# Substitutions in an antibody Fv against thiosulfate sulfurtransferase GlpE

Target GlpE: MTTDIATVTAQQAWQQVQDNQAVLLDIRDLKNFSYRHPPQAFHLTNQSYGEFLDRYDYDFPILVMCYHGVSSLNVAHFLIEQGFDHVASVQGGFEGWLRAGLPYESDLQSE

Starting Fv, numbered sequentially along each chain: VH: QVQLVQSGAEVKKPGSSVKVSCKASGYTFRDVIYHWVRQAPGQGLEWMGEIFLLNGDTDYNQRFKGRVTITADESTSTAYMELSSLRSEDTAVYYCARDEIRSGTPMKIWGQGTLVTVSS VL: DIVMTQTPLSLSVTPGQPASISCRSSQSLLLFFGLSNPHWYLQKPGQSPQLLIYEAFFRESGVPDRFSGSGSGTDFTLKISRVEAEDVGVYYCMQKYETTITFGQGTKLEIK

The two are predicted to dock like this:
């Protein structure tokens, strides 16, 4: 059940990423990710899932982020079922990330 | 407060094309996605495609493969949808709708709809 | 391709009574990270659709709290705790998978 999924705040997520204590998986679509995403985020898609599995051991902490903090619960549950030991969802998603004033990058040329 | 104002109703013959416009008024940003959605009489909503105004990237419903073209003029805050090779079953109300990409809320703002009638 | 199946397709409700509309996605969530939670729209008679609920759970600004969304996986529900006359219209769920957007067939709500 998705109600059992651990959560972290956006600020906690950013701290763990900066300290290399976890990887942040951004599961938003390409347009949203390209427009703005957290620094160091791994863009997790059906196409990149194999690469994700190659890069991270099952005991490495995983943080999952969507836009509003609800669809990431389903993905976190899925990853736990696949054998990942430490999975949490980012509360409020990328909307919460921006509200907390945290940094972001863009793959688009905005200027 | 943003409003989407669409061009007026059109009557078209089979085999021709129609181009519907959707102009945003009020304060707007370039970082928006416009969608086109149609509704045949008595039927449900059918997504046709989208355009990201900032870079012009498009995605189309493959059901319309090759018949729909979505464009935009960011200087006038206007999106366009052109449907070619019209058939009678293309008779529908055509809506534009806009995402708020900064907030992640899909199709938050809708135009009033444009009736396109394809007959005889 | 995702098919969004709504049940019922038509609903007649006595004012003040609850209503419930289901939306089921045909797509399994296994290995489909591009599948978002569905959104709910209401099209009142003669009007354009309007957003009610986004990401399955969040009410859009100005939507009364008698509307709520629930669900997980492939099964989602829109509930109206007490139907009022202004709630008549056709309700649609909508879901994005990768780059494709799909609407359910709609559920017509009428007052008995």
């Amino acid at each position: 059940m998705t109600t059992d999924i651990a959560t972290v705040t956006a600020q906690q997520a950013w701290q763990q990423v900066q300290d290399n204590q976890a990887v942040l998986l951004d599961i938003r679509d390409l347009k949203n990710f390209s427009y703005r995403h957290p620094p160091q985020a791994f863009h997790l898609t059906n196409q990149s899932y194999g690469e994700f599995l190659d890069r991270y051991d099952y005991d490495f902490p995983i943080l999952v982020m969507c836009y509003h903090g609800v669809s990431s619960l389903n993905v976190a549950h899925f990853l736990i079922e696949q054998g990942f030991d430490h999975v949490a969802s980012v509360q409020g998603g990328f909307e919460g990330w921006l509200r907390a004033g945290l940094p972001y990058e863009s793959d688009l040329q905005s200027e | 407060q943003v409003q989407l104002v669409q061009s007026g109703a059109e009557v078209k013959k089979p085999g021709s094309s129609v181009k519907v416009s959707c102009k945003a008024s009020g304060y707007t940003f370039r970082d928006v996605i416009y969608h086109w959605v149609r509704q045949a009489p008595g039927q449900g909503l059918e997504w046709m495609g989208e355009i990201f105004l900032l870079n012009g990237d498009t995605d189309y419903n493959q059901r319309f493969k090759g018949r729909v073209t979505i464009t935009a003029d960011e200087s006038t805050s206007t999106a366009y949808m052109e449907l070619s090779s019209l058939r009678s079953e293309d008779t529908a109300v055509y809506y534009c709708a806009r995402d708020e990409i900064r907030s992640g809320t899909p199709m938050k703002i809708w135009g009033q709809g444009t009736l396109v009638t394809v007959s005889s | 391709d995702i098919v969004m199946t709504q049940t019922p397709l038509s609903l007649s409700v006595t004012p003040g009574q609850p209503a419930s509309i289901s939306c089921r996605s045909s797509q399994s969530l296994l290995l489909f990270f591009g599948l978002s939670n569905p959104h709910w729209y209401l099209q009142k008679p003669g009007q354009s659709p309007q957003l009610l609920i986004y990401e399955a759970f969040f009410r859009e600004s100005g939507v009364p709290d008698r509307f709520s969304g629930s669900g997980s996986g492939t099964d989602f529900t829109l509930k109206i705790s007490r139907v009022e006359a202004e709630d008549v219209g056709v309700y649609y769920c909508m879901q994005k998978y990768e780059t494709t957007i799909t609407f359910g067939q709609g559920t017509k709500l009428e007052i008995k």

All structures and binding changes here were computed rather than measured.

## Heavy-chain I101Y / light-chain E98S

Heavy-chain Ile101 lay against target Tyr35 and made a backbone hydrogen bond with Tyr67, while light-chain Glu98 hydrogen-bonded to target Asn46. With I101Y/E98S built in, the target was predicted to find the Fv a looser partner. The mutant could not be placed reliably, leaving the cause unclear.

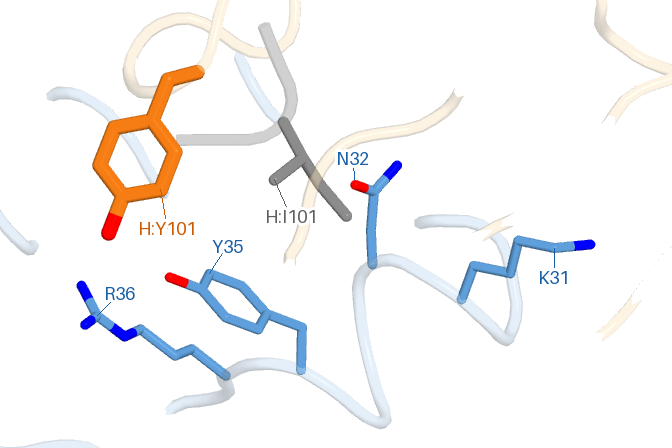
Heavy-chain I101Y overlaid on the parent's pose, with the old side chain gray, the new orange, and target Lys31, Asn32, Tyr35 and Arg36 blue. Here and below, any dashes link polar atoms that lie close in one sampled model; the discussion ignores those that don't recur across predictions.

## Heavy-chain E50W/I101V

Heavy-chain Glu50 formed a salt bridge with target Lys31, and heavy-chain Ile101 met target Tyr35 and Tyr67. Predicted affinity following E50W/I101V fell far below the parent's. No dependable binding geometry emerged, though replacing the lysine's acidic partner with a bulky, neutral ring was a plausible cost.

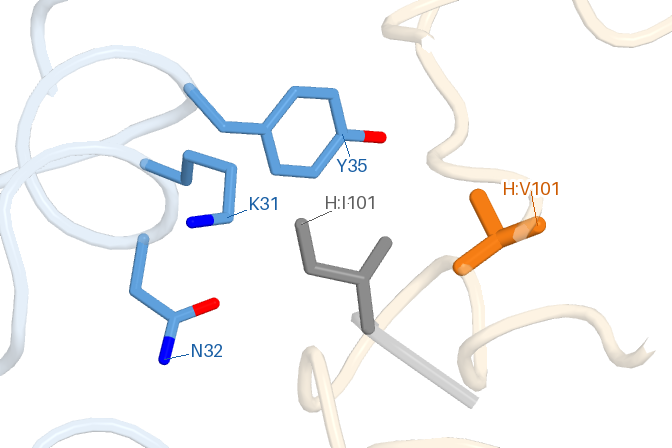
Heavy-chain I101V beside target Lys31, Asn32 and Tyr35.

## Heavy-chain P106Y / light-chain F33I

Heavy-chain Pro106 had no consistent partner, whereas light-chain Phe33, in CDR-L1, covered target Leu44, Thr45, Tyr49, Val75 and Phe78. The P106Y/F33I change seemed to help predicted binding, and this mutant became the parent.

The isoleucine gave up target Val75 and Phe78 but nestled against Asn46, keeping the backbone hydrogen bond there. The new tyrosine only grazed target His68. A compact, branched side chain may have fitted the Leu44 patch better, although either substitution could have contributed.

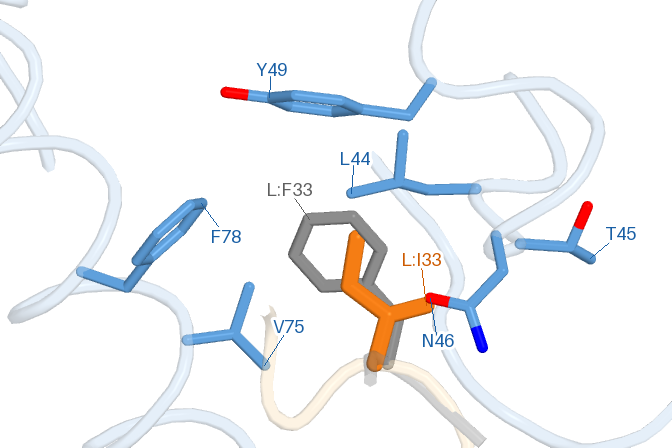
Light-chain F33I among target Leu44, Thr45, Asn46, Tyr49, Val75 and Phe78.

## Heavy-chain D31Y / light-chain L31F

Heavy-chain Asp31 hydrogen-bonded to target Tyr35, and light-chain Leu31 rested on target Tyr49 and Phe78. The modelled D31Y/L31F complex held about as tightly as the parent's, and the parent was retained.

The tyrosine contacted target Tyr35 and Leu108 without the hydrogen bond, while the phenylalanine merely brushed Phe78. Heavy-chain Phe52 and Leu54 left target Tyr35, so gains and losses perhaps cancelled.

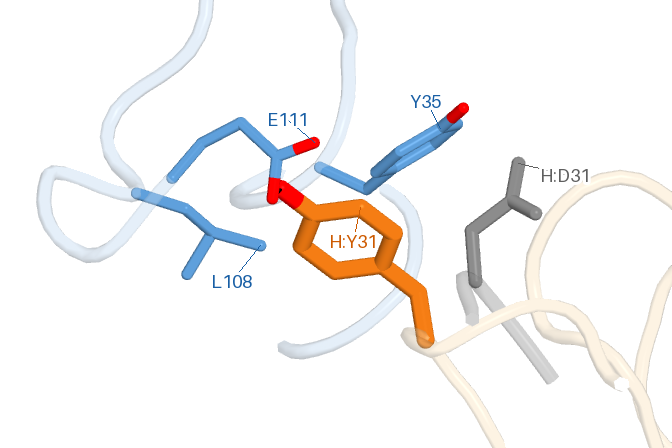
Heavy-chain D31Y with target Tyr35, Leu108 and Glu111.

## Heavy-chain E50Y / light-chain L31V

Heavy-chain Glu50 paired with target Lys31, and light-chain Leu31 touched target Tyr49 and Phe78. For E50Y/L31V, the interface was predicted to bind worse.

The valine reached target Asn74, Val75 and Phe78. Target Lys31 lay against the new tyrosine but lost its salt bridges to heavy-chain positions 50 and 59, and sat near light-chain Lys96. Poorly compensated positive charge was a likely penalty.

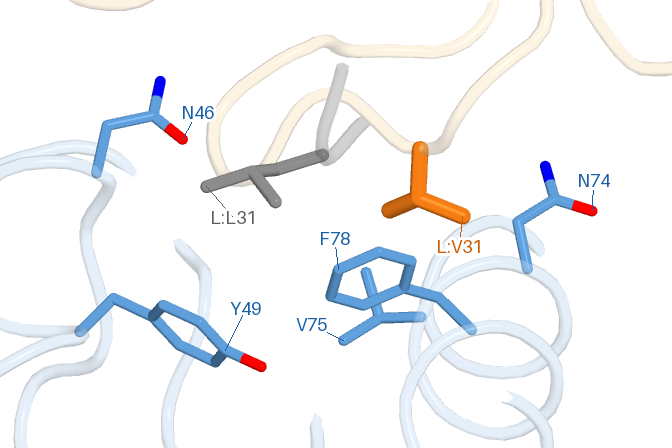
Light-chain L31V with target Tyr49, Asn74, Val75 and Phe78.

## Light-chain L35G/Y97S

Light-chain Leu35 skimmed target Ser71, and light-chain Tyr97 hydrogen-bonded to target Asn46. The computed verdict on L35G/Y97S was a severely impaired binder.

The glycine just reached target Ile27, and the serine made no lasting contact. Light-chain Ile33 lost target Thr45, Tyr49 and its backbone bond to Asn46, suggesting that a more flexible or less supported CDR-L1 had slipped.

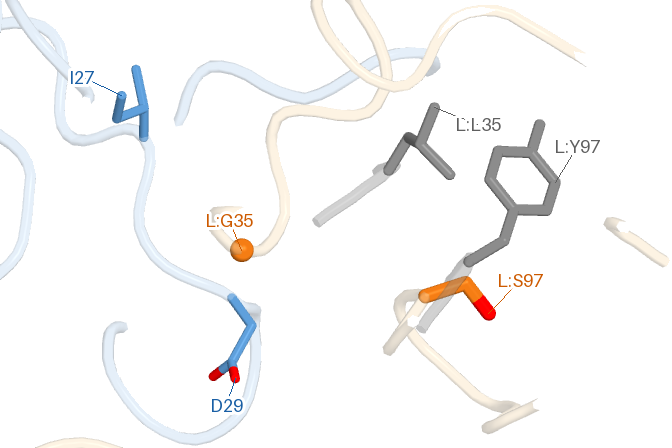
Light-chain L35G/Y97S near target Ile27 and Asp29, with the parent overlaid on the mutant's pose.

## Light-chain I33V/E98M

Light-chain Ile33 occupied the target's Leu44 patch, and both it and light-chain Glu98 hydrogen-bonded to target Asn46. Given I33V/E98M, the target was expected to find the Fv a far looser partner.

The valine kept only target Leu44 and Thr45, and the methionine grazed Asp29, Asn46 and Gln47. Neither hydrogen-bonded to Asn46, which probably compounded the thinner packing.

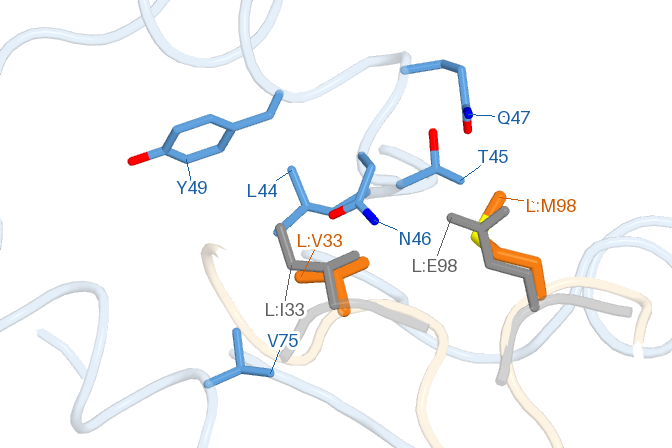
Light-chain I33V/E98M with target Leu44, Thr45, Asn46, Gln47 and Tyr49.

## Heavy-chain I33Q / light-chain Y54H

Heavy-chain Ile33 leaned on target Lys31, and light-chain framework residue Tyr54 on target His68. Relative to the parent, modelled affinity decreased after I33Q/Y54H.

The glutamine still met target Lys31 and the histidine hydrogen-bonded to His68, but heavy-chain Leu54 left target Tyr35. The new bond may not have repaid the cost of burying more polar groups.

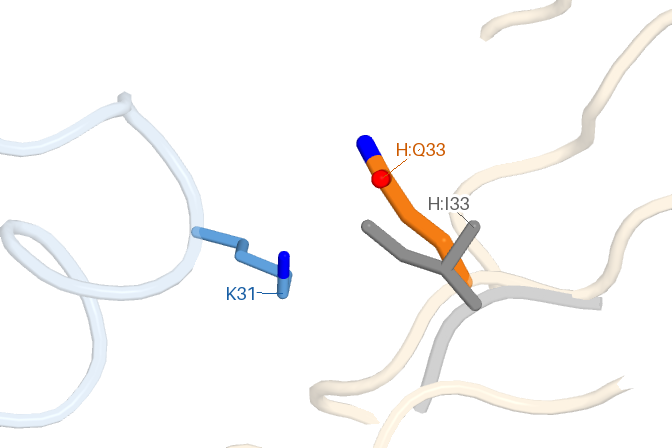
Heavy-chain I33Q beside target Lys31, with the parent overlaid on the mutant's pose.

## Light-chain F57S/I101Y

Light-chain Phe57 covered target Val70, while light-chain Ile101 had no regular target contact. The F57S/I101Y change seemed to do essentially nothing to predicted binding and was not carried forward.

Neither new residue engaged the target, and heavy-chain Phe52 lost target Tyr35. Light-chain Phe57 appeared dispensable, perhaps because neighbouring Phe58 also covered target Val70.

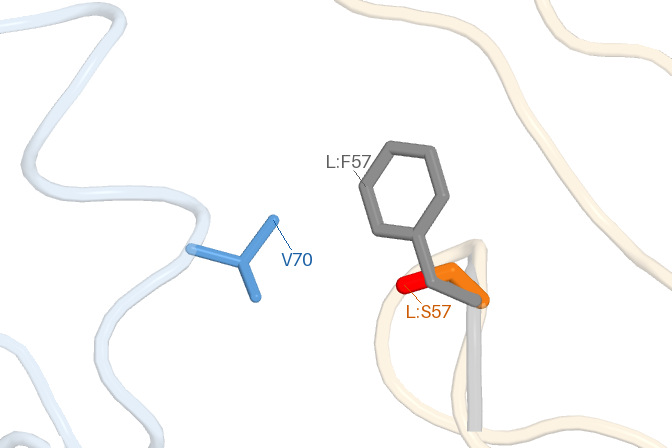
Light-chain F57S beside target Val70.

## Light-chain I33F/F57S

Light-chain Ile33 sat against target Leu44, Thr45, Asn46 and Tyr49, and light-chain Phe57 against target Val70. The I33F/F57S complex was predicted to hold less tightly than the parent's.

The restored phenylalanine added target Val75 and Phe78, the serine lost Val70, and heavy-chain Phe52 and Leu54 left target Tyr35. Since the previous mutant tolerated F57S, suspicion fell on the returning ring, despite its broader reach.

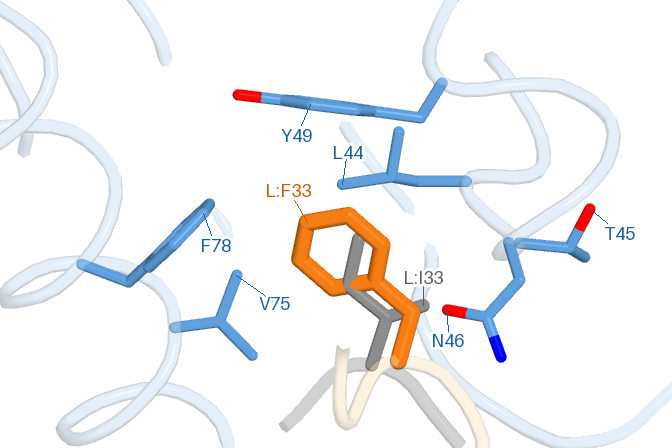
Light-chain I33F among target Leu44, Thr45, Asn46, Tyr49, Val75 and Phe78.

## Heavy-chain G104T / light-chain L30N

Heavy-chain Gly104, in CDR-H3, lightly touched target Tyr67, as light-chain Leu30 did target Phe78. For G104T/L30N, the modelled interface bound far worse.

The asparagine still brushed target Phe78, but the threonine found no partner. The Fv shifted, and heavy-chain Ser103 lost its backbone hydrogen bond with target His68. CDR-H3 may have needed glycine's small size or backbone freedom.

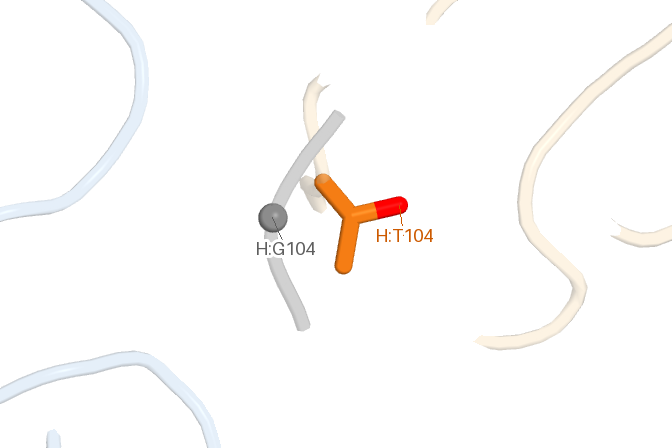
Heavy-chain G104T, with the parent overlaid on the mutant's pose and no target residue near enough to draw.

## Heavy-chain G104L / light-chain I33Y

Heavy-chain Gly104 bordered target Tyr67, and light-chain Ile33 filled the target's Leu44 patch. The predicted verdict on G104L/I33Y was a greatly weakened binder. Its placement was too uncertain to interpret, though the result agreed with earlier hints against bulk at either position.

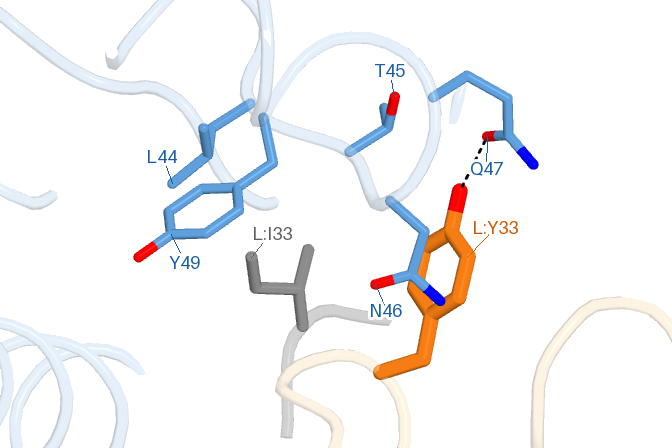
Light-chain I33Y with target Leu44, Thr45, Asn46, Gln47 and Tyr49.

## Heavy-chain T105N / light-chain A56G

Heavy-chain Thr105 made glancing contact with target Asp29 and Asn32, while light-chain Ala56 had no stable partner. With T105N/A56G introduced, the target was predicted to find the Fv a tighter partner, and this mutant became the parent.

The asparagine hydrogen-bonded to target Asp29, and the glycine remained unengaged. An amide donating to a carboxylate offered a reasonable explanation, but an indirect effect of A56G could not be excluded.

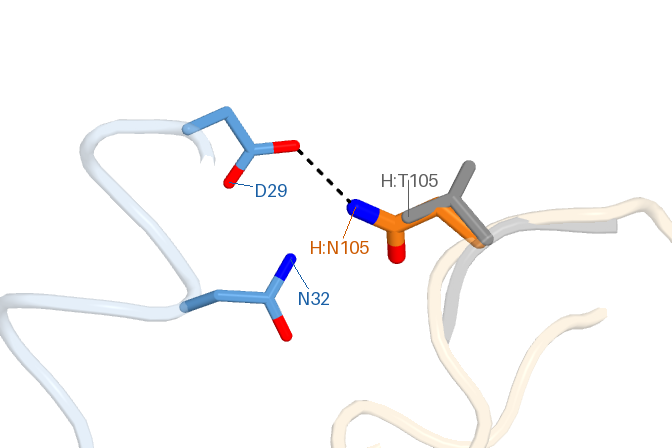
Heavy-chain T105N beside target Asp29 and Asn32.

## Light-chain G34N/Y97S

Light-chain Gly34 made no persistent target contact, and light-chain Tyr97 hydrogen-bonded to target Asn46. Computed affinity following G34N/Y97S dropped below the parent's.

The asparagine bonded to the target backbone at Ile27 and Leu44 and touched Thr45. However, light-chain positions 97 and 98 lost their bonds to target Asn46. Both mutants containing Y97S fared poorly, suggesting that the tyrosine mattered, though it was never changed alone.

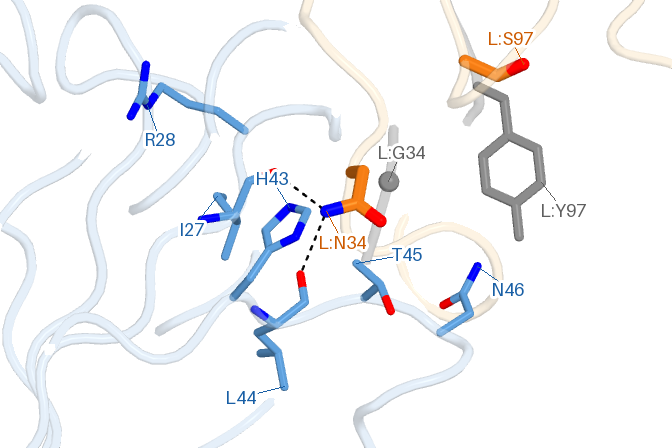
Light-chain G34N/Y97S with target Ile27, Leu44, Thr45 and Asn46.

## Heavy-chain I33F / light-chain F32N

In this parent, heavy-chain Ile33 only grazed target Lys31, and light-chain Phe32 had no settled contact. The I33F/F32N change seemed to hurt predicted binding badly.

The new ring pressed against target Lys31, while the asparagine found no partner. Heavy-chain Asp31 and Ser103 lost hydrogen bonds to target Tyr35 and His68, respectively, and heavy-chain Ile101 left target Lys31. Crowding was possible, as was lost support within CDR-L1.

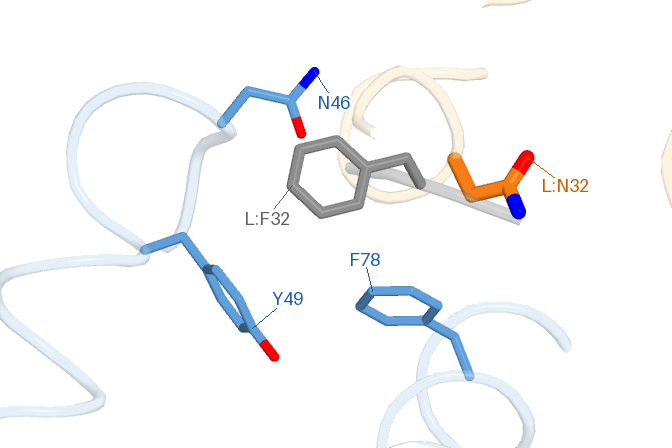
Light-chain F32N near target Asn46, Tyr49 and Phe78.

## Heavy-chain T105N/P106Y with light-chain F33I/A56G

The best design carried these substitutions and was predicted to bind far better than the starting Fv, with moderate confidence in its modelled interface.

Final Fv: VH: QVQLVQSGAEVKKPGSSVKVSCKASGYTFRDVIYHWVRQAPGQGLEWMGEIFLLNGDTDYNQRFKGRVTITADESTSTAYMELSSLRSEDTAVYYCARDEIRSGNYMKIWGQGTLVTVSS VL: DIVMTQTPLSLSVTPGQPASISCRSSQSLLLFIGLSNPHWYLQKPGQSPQLLIYEGFFRESGVPDRFSGSGSGTDFTLKISRVEAEDVGVYYCMQKYETTITFGQGTKLEIK

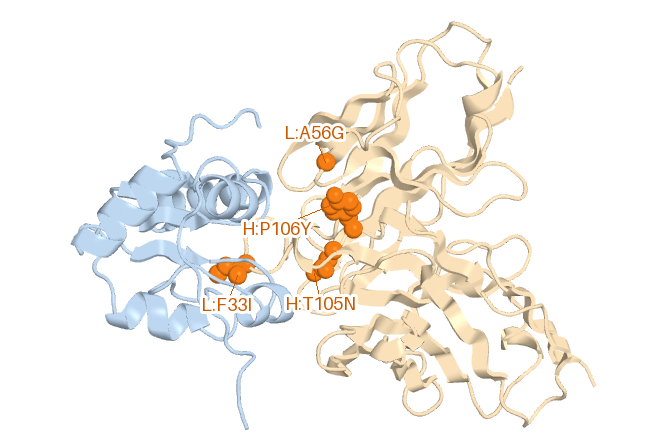
The final complex, with the target pale blue, the Fv pale orange and the substituted side chains as orange spheres.

## What the predictions favored

Because substitutions came in pairs, these preferences remained inferences. The predictions favored acidic heavy-chain residues 50 and 59 around target Lys31, and light-chain Lys96 plus an amide at heavy-chain 105 facing target Asp29. Target Asn46 was best served by hydrogen bonds from light-chain Tyr97 and Glu98, and the adjoining Leu44 patch by isoleucine at light-chain 33.

Hydrophobic heavy-chain Phe52, Leu54 and Ile101 surrounded target Tyr35, with heavy-chain Asp31 supplying a hydrogen bond. Aromatic light-chain Tyr54 and Phe58 covered target His68, while CDR-H3, with glycine at 104, made backbone hydrogen bonds with target Tyr67 and His68.

The predictions argued against aromatic rings at heavy-chain 50, larger residues at heavy-chain 104, replacing isoleucine at position 33 of either chain, and trading the hydrogen bonds to target Asn46 for contacts elsewhere.